# Designing a minibinder for the strand edges of CheW

An exposed β-strand edge poses a mixed chemical problem. Its backbone offers hydrogen bonds to any well-aligned strand, but the partner's side chains must also suit a surface where greasy and charged groups lie close together. The target here is the chemotaxis protein CheW from Halobacteriales, and the binder has 66 residues. All structures and binding effects are calculated, and only experiments could confirm them.

Target sequence: MSKSVADVQVLVFRLEDKRYCVDIAHVDEIVDREKLTQLPNSKPHVEGVMDLRGTTTTIVNPKTVLELDDSETGDRVVVFDTEGEGSTGWLIDEVSQVVSVDEEELDESVESESVHGVVRRGDDFVVWLKPSAIHA

Starting binder: FFDRFPEPPVLLVVRFNGEDGPFYRVMAFTEEGPVEEPLPNLPARFASHERAREARRRYAERYGLQ

Co-folded model of the target and the binder:
Amino acid sequence: MSKSVADVQVLVFRLEDKRYCVDIAHVDEIVDREKLTQLPNSKPHVEGVMDLRGTTTTIVNPKTVLELDDSETGDRVVVFDTEGEGSTGWLIDEVSQVVSVDEEELDESVESESVHGVVRRGDDFVVWLKPSAIHA
Amino acid sequence: FFDRFPEPPVLLVVRFNGEDGPFYRVMAFTEEGPVEEPLPNLPARFASHERAREARRRYAERYGLQ
């Protein structure tokens, strides 16, 4: 019997030793990190900008927003499709996988400004993040 | 090829730093991670983001993927 709600596919990635995810629909591309140009007077989580094909992409560090140890930054960037606003990318440690999440796997009782919910995957939990809380 | 996966993979454009400058791949991502081998009937690399994006779109449409 088909499910009553369409499954949502999420991109799973790692920050330090924990896994996080976002709706894949927000993701434009994945890029290797290049040298960042720092901006004066930027918010603490803004690491700088990268030039992607002539477009300035603002690079943020989710570890800073999530109050994780941000002394080490990753070498991969998830670039988001922001529909006509400036482009934003997140520094992550590793892209892991894409999974389909159904309603039964998502626990929204832990929702916050940064967290949509928590997805149970076997013995592990994957924290589903709200991109708007992390973007620059 | 894709029938072997329990769920249809998702295609993403991935940009790499190469020795001769950046290059792009259209890569499939599954519940077990990215597929490292070349996808059938698809160039392994693209020199241009625009060509990679178009190739991804056409390939996804042809094989019923996202």

Initially, the binder's first strand pairs with target Ile30 and Asp32, while its second strand and the following loop pair with target Val98. Each mutant is compared with the parent sequence, meaning the best design so far, and every swap is in the binder.

## The first strand and nearby loops

With R15M and F16V, predicted affinity increases. Arg15 forms a salt bridge with target Glu34 but lies near the like charge of target Arg53. Met15 keeps the backbone pairing and the contact with target Val31, and settles against target Glu34 and Leu52. Packing without repulsion plausibly outweighs the lost salt bridge, although Val16, which only grazes the target, may contribute. This mutant becomes the parent sequence.

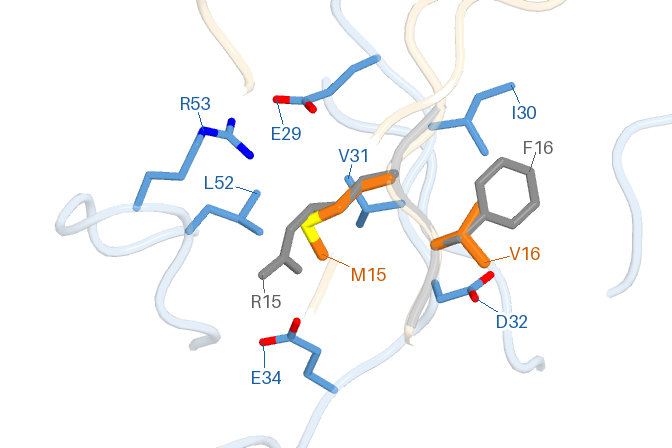
R15M and F16V near target Val31, Glu34, Leu52 and Arg53, with old side chains gray, new ones orange and target residues blue. Only one of the repeated predictions is pictured each time, with dashes for its possible hydrogen bonds; only those that persist from model to model count as bonds in the text.

E7Y with V14K is strongly disfavored by the calculation. Lys14 still meets target Ile30, as valine does, but brings a positive charge near target Arg76, a likely cost. Tyr7 loses glutamate's faint contact with target Ser100.

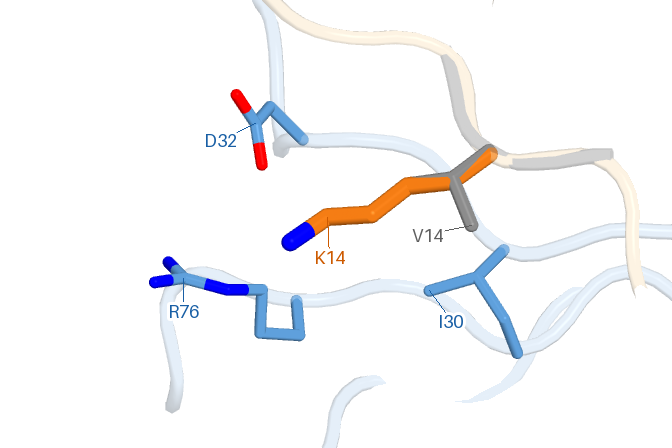
V14K beside target Ile30, Asp32 and Arg76.

M15F plus P34L is predicted to impair binding severely. Phe15 retains target Val31 but gives up Glu34 and Leu52, and binder Val14 and Asn17 lose contacts too. A rigid ring may fit less well than flexible methionine. Position 34 only brushes target Ser96 with either side chain.

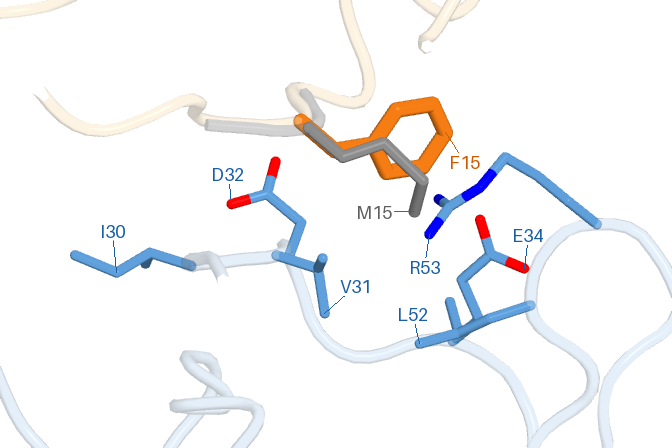
M15F among target Val31, Glu34 and Leu52.

The V14I, Q66E mutant underperforms badly in silico. Ile14 still touches target Ile30, but binder Leu12 no longer does, so the extra carbon may shift the strand. Glu66 also loses glutamine's hydrogen bond to target Gln9.

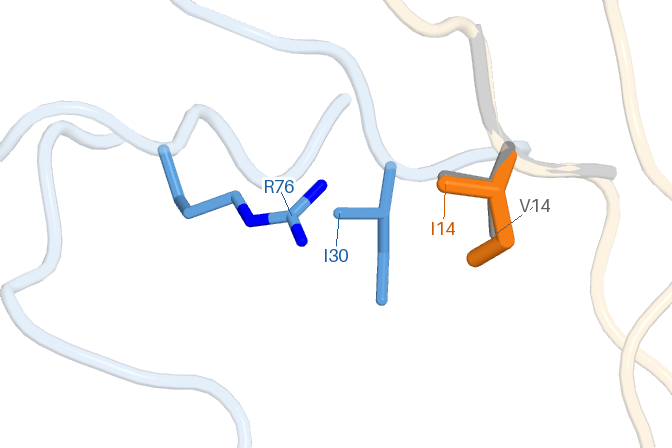
V14I near target Ile30 and Arg76.

## The second strand and the interface margins

L12F and F29D together are computed to be highly unfavorable, and the complex can no longer be modelled reliably. In the parent sequence, Leu12 contacts target Ile30, while Phe29 covers target Ile30, Val95 and Val98. Placing a carboxylate on that hydrophobic patch is the likelier problem.

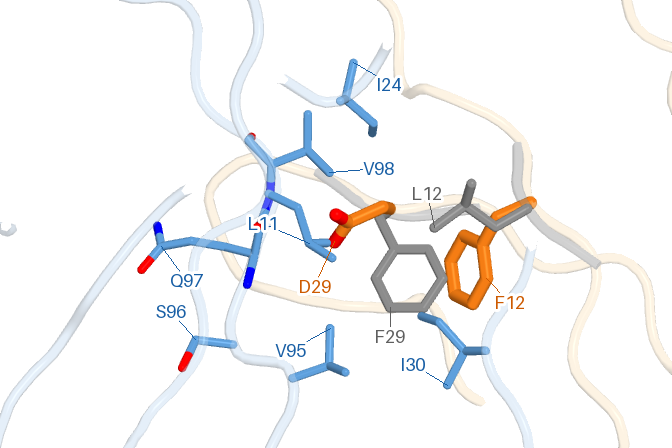
F29D and L12F laid onto the parent's pose, by target Ile30, Val95 and Val98.

Predicted affinity decreases sharply with Y24D and E31N, again leaving the binder's placement uncertain. The swaps remove a ring that rests against target Arg53 and a glutamate that touches target Val99 and forms a salt bridge with target Arg121. Either could matter.

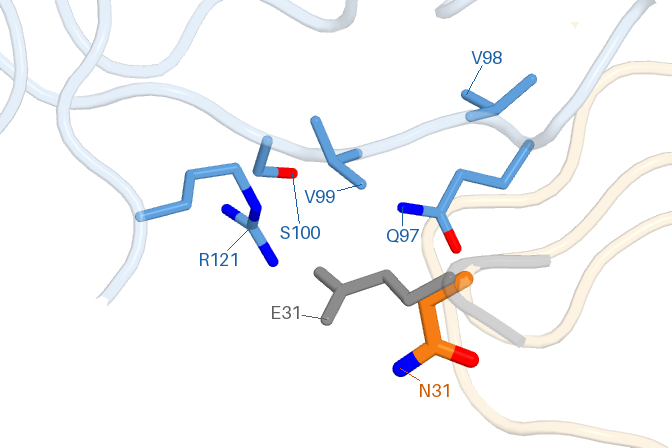
E31N near target Val98, Val99 and Arg121.

E7A with Q66K leaves predicted affinity essentially unchanged, so the parent sequence stays. Ala7 remains marginal at target Ser100, and Lys66 loses the hydrogen bond to target Gln9. That bond therefore looks dispensable, which shifts suspicion toward V14I in the earlier pair.

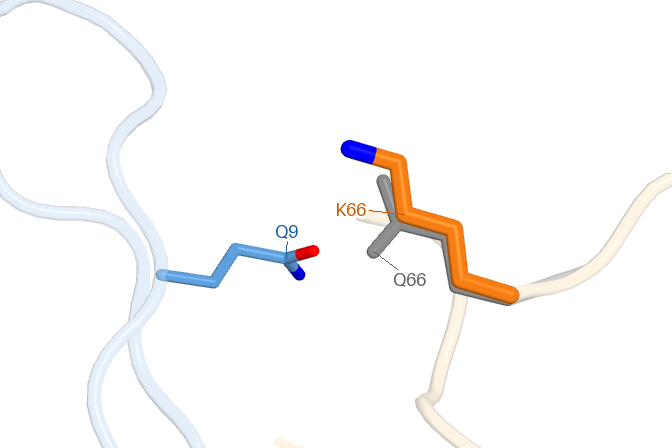
Q66K beside target Gln9.

N17A and E31F are computed to be about neutral and are not kept. Ala17 loses a hydrogen bond to the backbone of target Arg33, and Phe31 loses target Val99 and Arg121. Both preserve their own backbone hydrogen bonds, which appear more important than the original side chains.

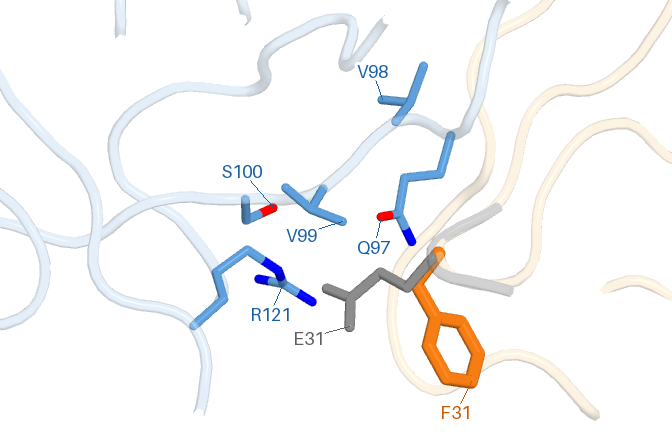
E31F alongside target Gln97, Val98, Val99 and Arg121.

The calculation disfavors V10I with Y24F. Val10 lies against target Ile24 and Val98, whereas Ile10 exchanges Ile24 for the polar Gln9, probably a poorer match. Phe24 still meets target Arg53, though its missing hydroxyl could also count.

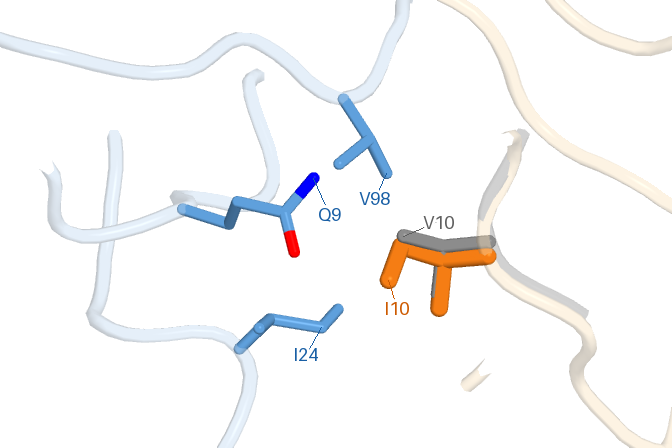
V10I among target Gln9, Ile24 and Val98.

## Along the first strand and around target Arg53

L12Y with N17L outperforms the parent sequence in silico. Tyr12 keeps leucine's contact with target Ile30, adds target Val27 and hydrogen-bonds to the backbone of target Ile24. Its ring and hydroxyl seem suited to a greasy site with an exposed backbone group. Leu17 stays against target Asp32 and trades the Arg33 hydrogen bond for packing against Glu34. Either swap may help, and both enter the new parent sequence.

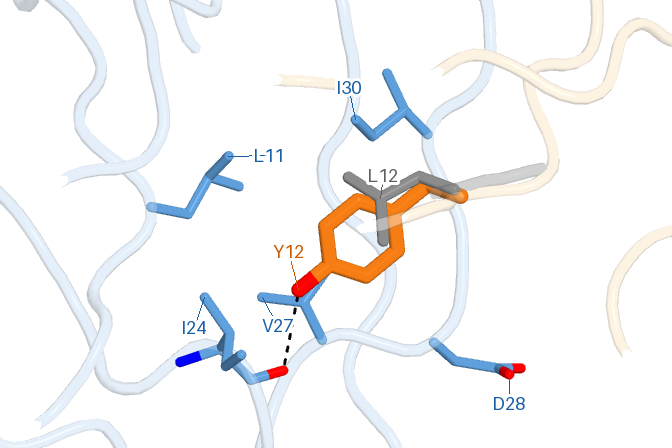
L12Y near target Ile24, Val27 and Ile30.

V16I plus Y24N is predicted to impair binding greatly, with no dependable model of the complex. Val16 has little contact with the target, so losing the ring against target Arg53 is the more obvious explanation, though an effect of Ile16 on the fold remains possible.

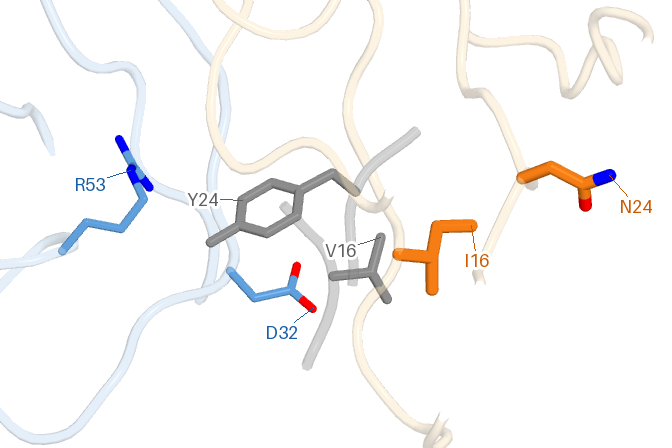
V16I and Y24N laid onto the parent's pose, near target Asp32 and Arg53.

With L17Y and Y24W, predicted affinity decreases. Tyr17 adds a hydrogen bond to target Glu34, but binder Met15 loses its contact there. Trp24 fails to stay against target Arg53, suggesting that ring shape matters as well as aromaticity.

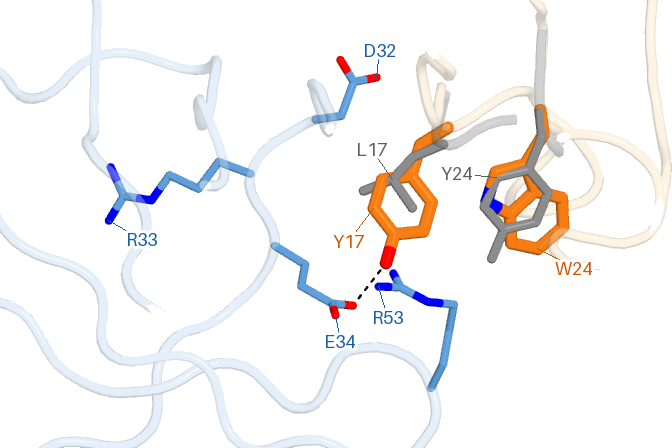
L17Y and Y24W with target Asp32, Glu34 and Arg53.

Y12F and H49A are computed to be unfavorable. Phe12 touches target Ile24, Val27 and Ile30 but cannot make tyrosine's hydrogen bond. Ala49 still touches target Arg53 but loses histidine's hydrogen bond to it, and the binder's own Arg53 now lies near that like charge. Any of these changes could be costly.

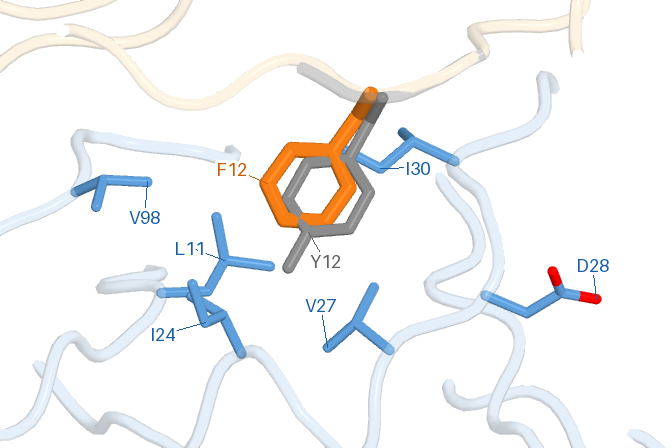
Y12F beside target Ile24, Val27 and Ile30.

The V14A, Y24R mutant is heavily disfavored by the calculation, and its binding mode becomes uncertain. Alanine offers less surface to target Ile30, while arginine would replace the ring beside target Arg53 with a repelling charge.

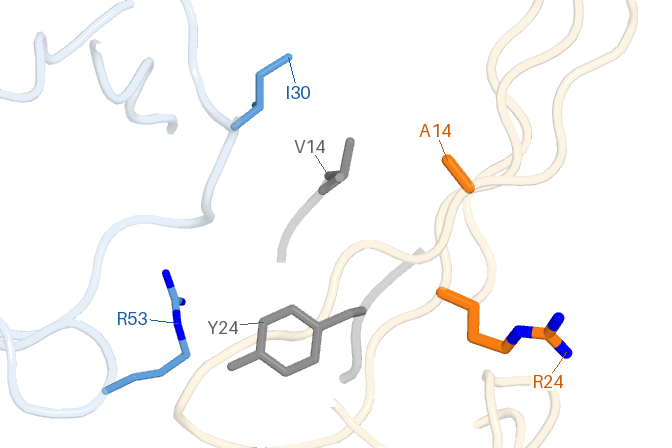
Y24R and V14A laid onto the parent's pose, by target Ile30 and Arg53.

P8G with Y24G also underperforms by a wide margin in silico, yielding no trustworthy placement. Pro8 only skims target Gln9, but Gly24 removes the whole side chain facing target Arg53. The glycines may loosen the fold as well.

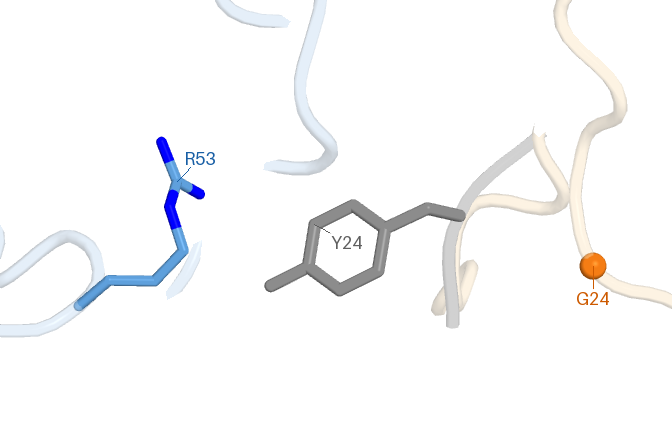
Y24G laid onto the parent's pose, next to target Arg53.

V10I with Y12I is predicted to impair binding. Ile10 again turns from target Ile24 to Gln9. Ile12 touches target Glu29 and Ile30 but loses Val27 and the hydrogen bond to Ile24, so neither position now engages target Ile24.

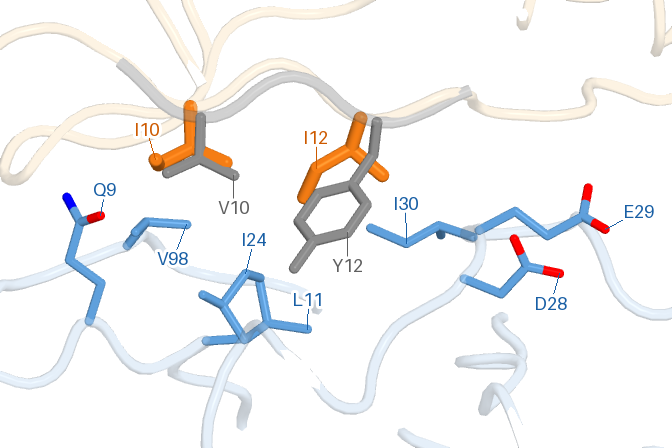
Y12I and V10I near target Gln9, Ile24, Glu29 and Ile30.

Predicted affinity decreases with Y12L and H49Q. Leu12 contacts target Ile24 and Ile30 without tyrosine's hydrogen bond or its reach to Val27. Gln49 leaves target Arg53 to bond with Glu29, and binder Met15 loses target Leu52. New salt bridges from binder Arg53 to target Asp28 and Glu29 apparently do not compensate.

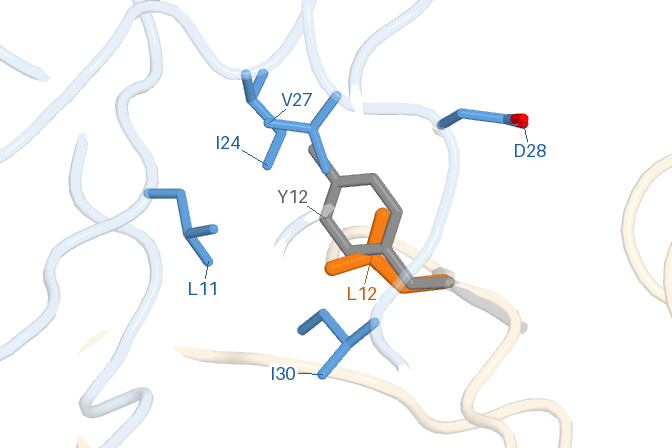
Y12L among target Ile24, Val27 and Ile30.

## The hydrophobic patch under the second strand

F29Y with P34Q makes little difference to predicted affinity and is not adopted. Tyr29 covers target Ile30, Val95 and Val98 as phenylalanine does, so the ring seems to be what counts. Gln34 remains peripheral at target Ser96.

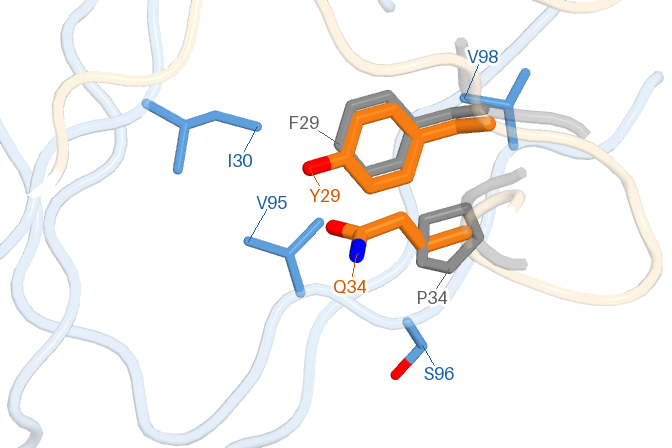
F29Y and P34Q by target Ile30, Val95, Ser96 and Val98.

## What this target wants

The best design carries L12Y, R15M, F16V and N17L. Its predicted binding is far better than that of the starting design, and its interface is modelled with confidence.

Final binder: FFDRFPEPPVLYVVMVLGEDGPFYRVMAFTEEGPVEEPLPNLPARFASHERAREARRRYAERYGLQ

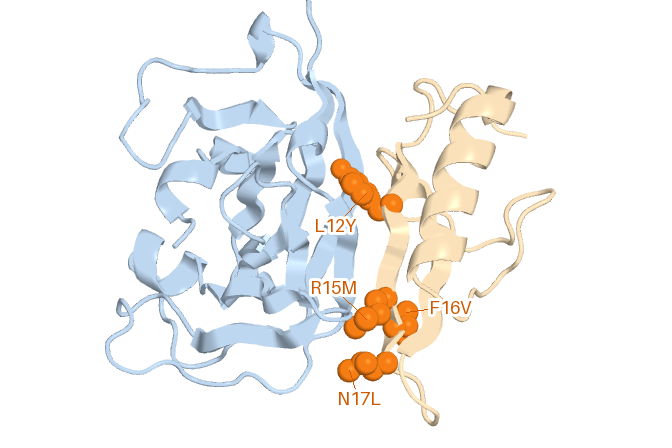
The final complex, with the target pale blue, the binder pale orange and side chains that differ from the start as orange spheres.

The predictions favor backbone pairing on both sides: binder residues 13, 15 and 17 along target Ile30 and Asp32, and binder residues 30 and 31 along target Gln97 and Val98. Between these, the target's hydrophobic surface appears to want compact valines at binder positions 10 and 14, phenylalanine or tyrosine at 29, and tyrosine at 12, where it can both pack and hydrogen-bond.

Near target Glu34 and Leu52, the calculation favors flexible, uncharged methionine at 15, accompanied by leucine at 17. Target Arg53 seems best served by binder Tyr24 and His49. Every mutant that replaces Tyr24 is disfavored, and those without a ring there lose a reliable pose altogether. The side chains at 7, 31, 34 and 66 look more forgiving.

Since the swaps come in pairs, these individual preferences are inferences. The predictions argue against charge on the hydrophobic patch, positive groups beside the target's arginines, extra bulk at 10 or 14, and a rigid ring at 15.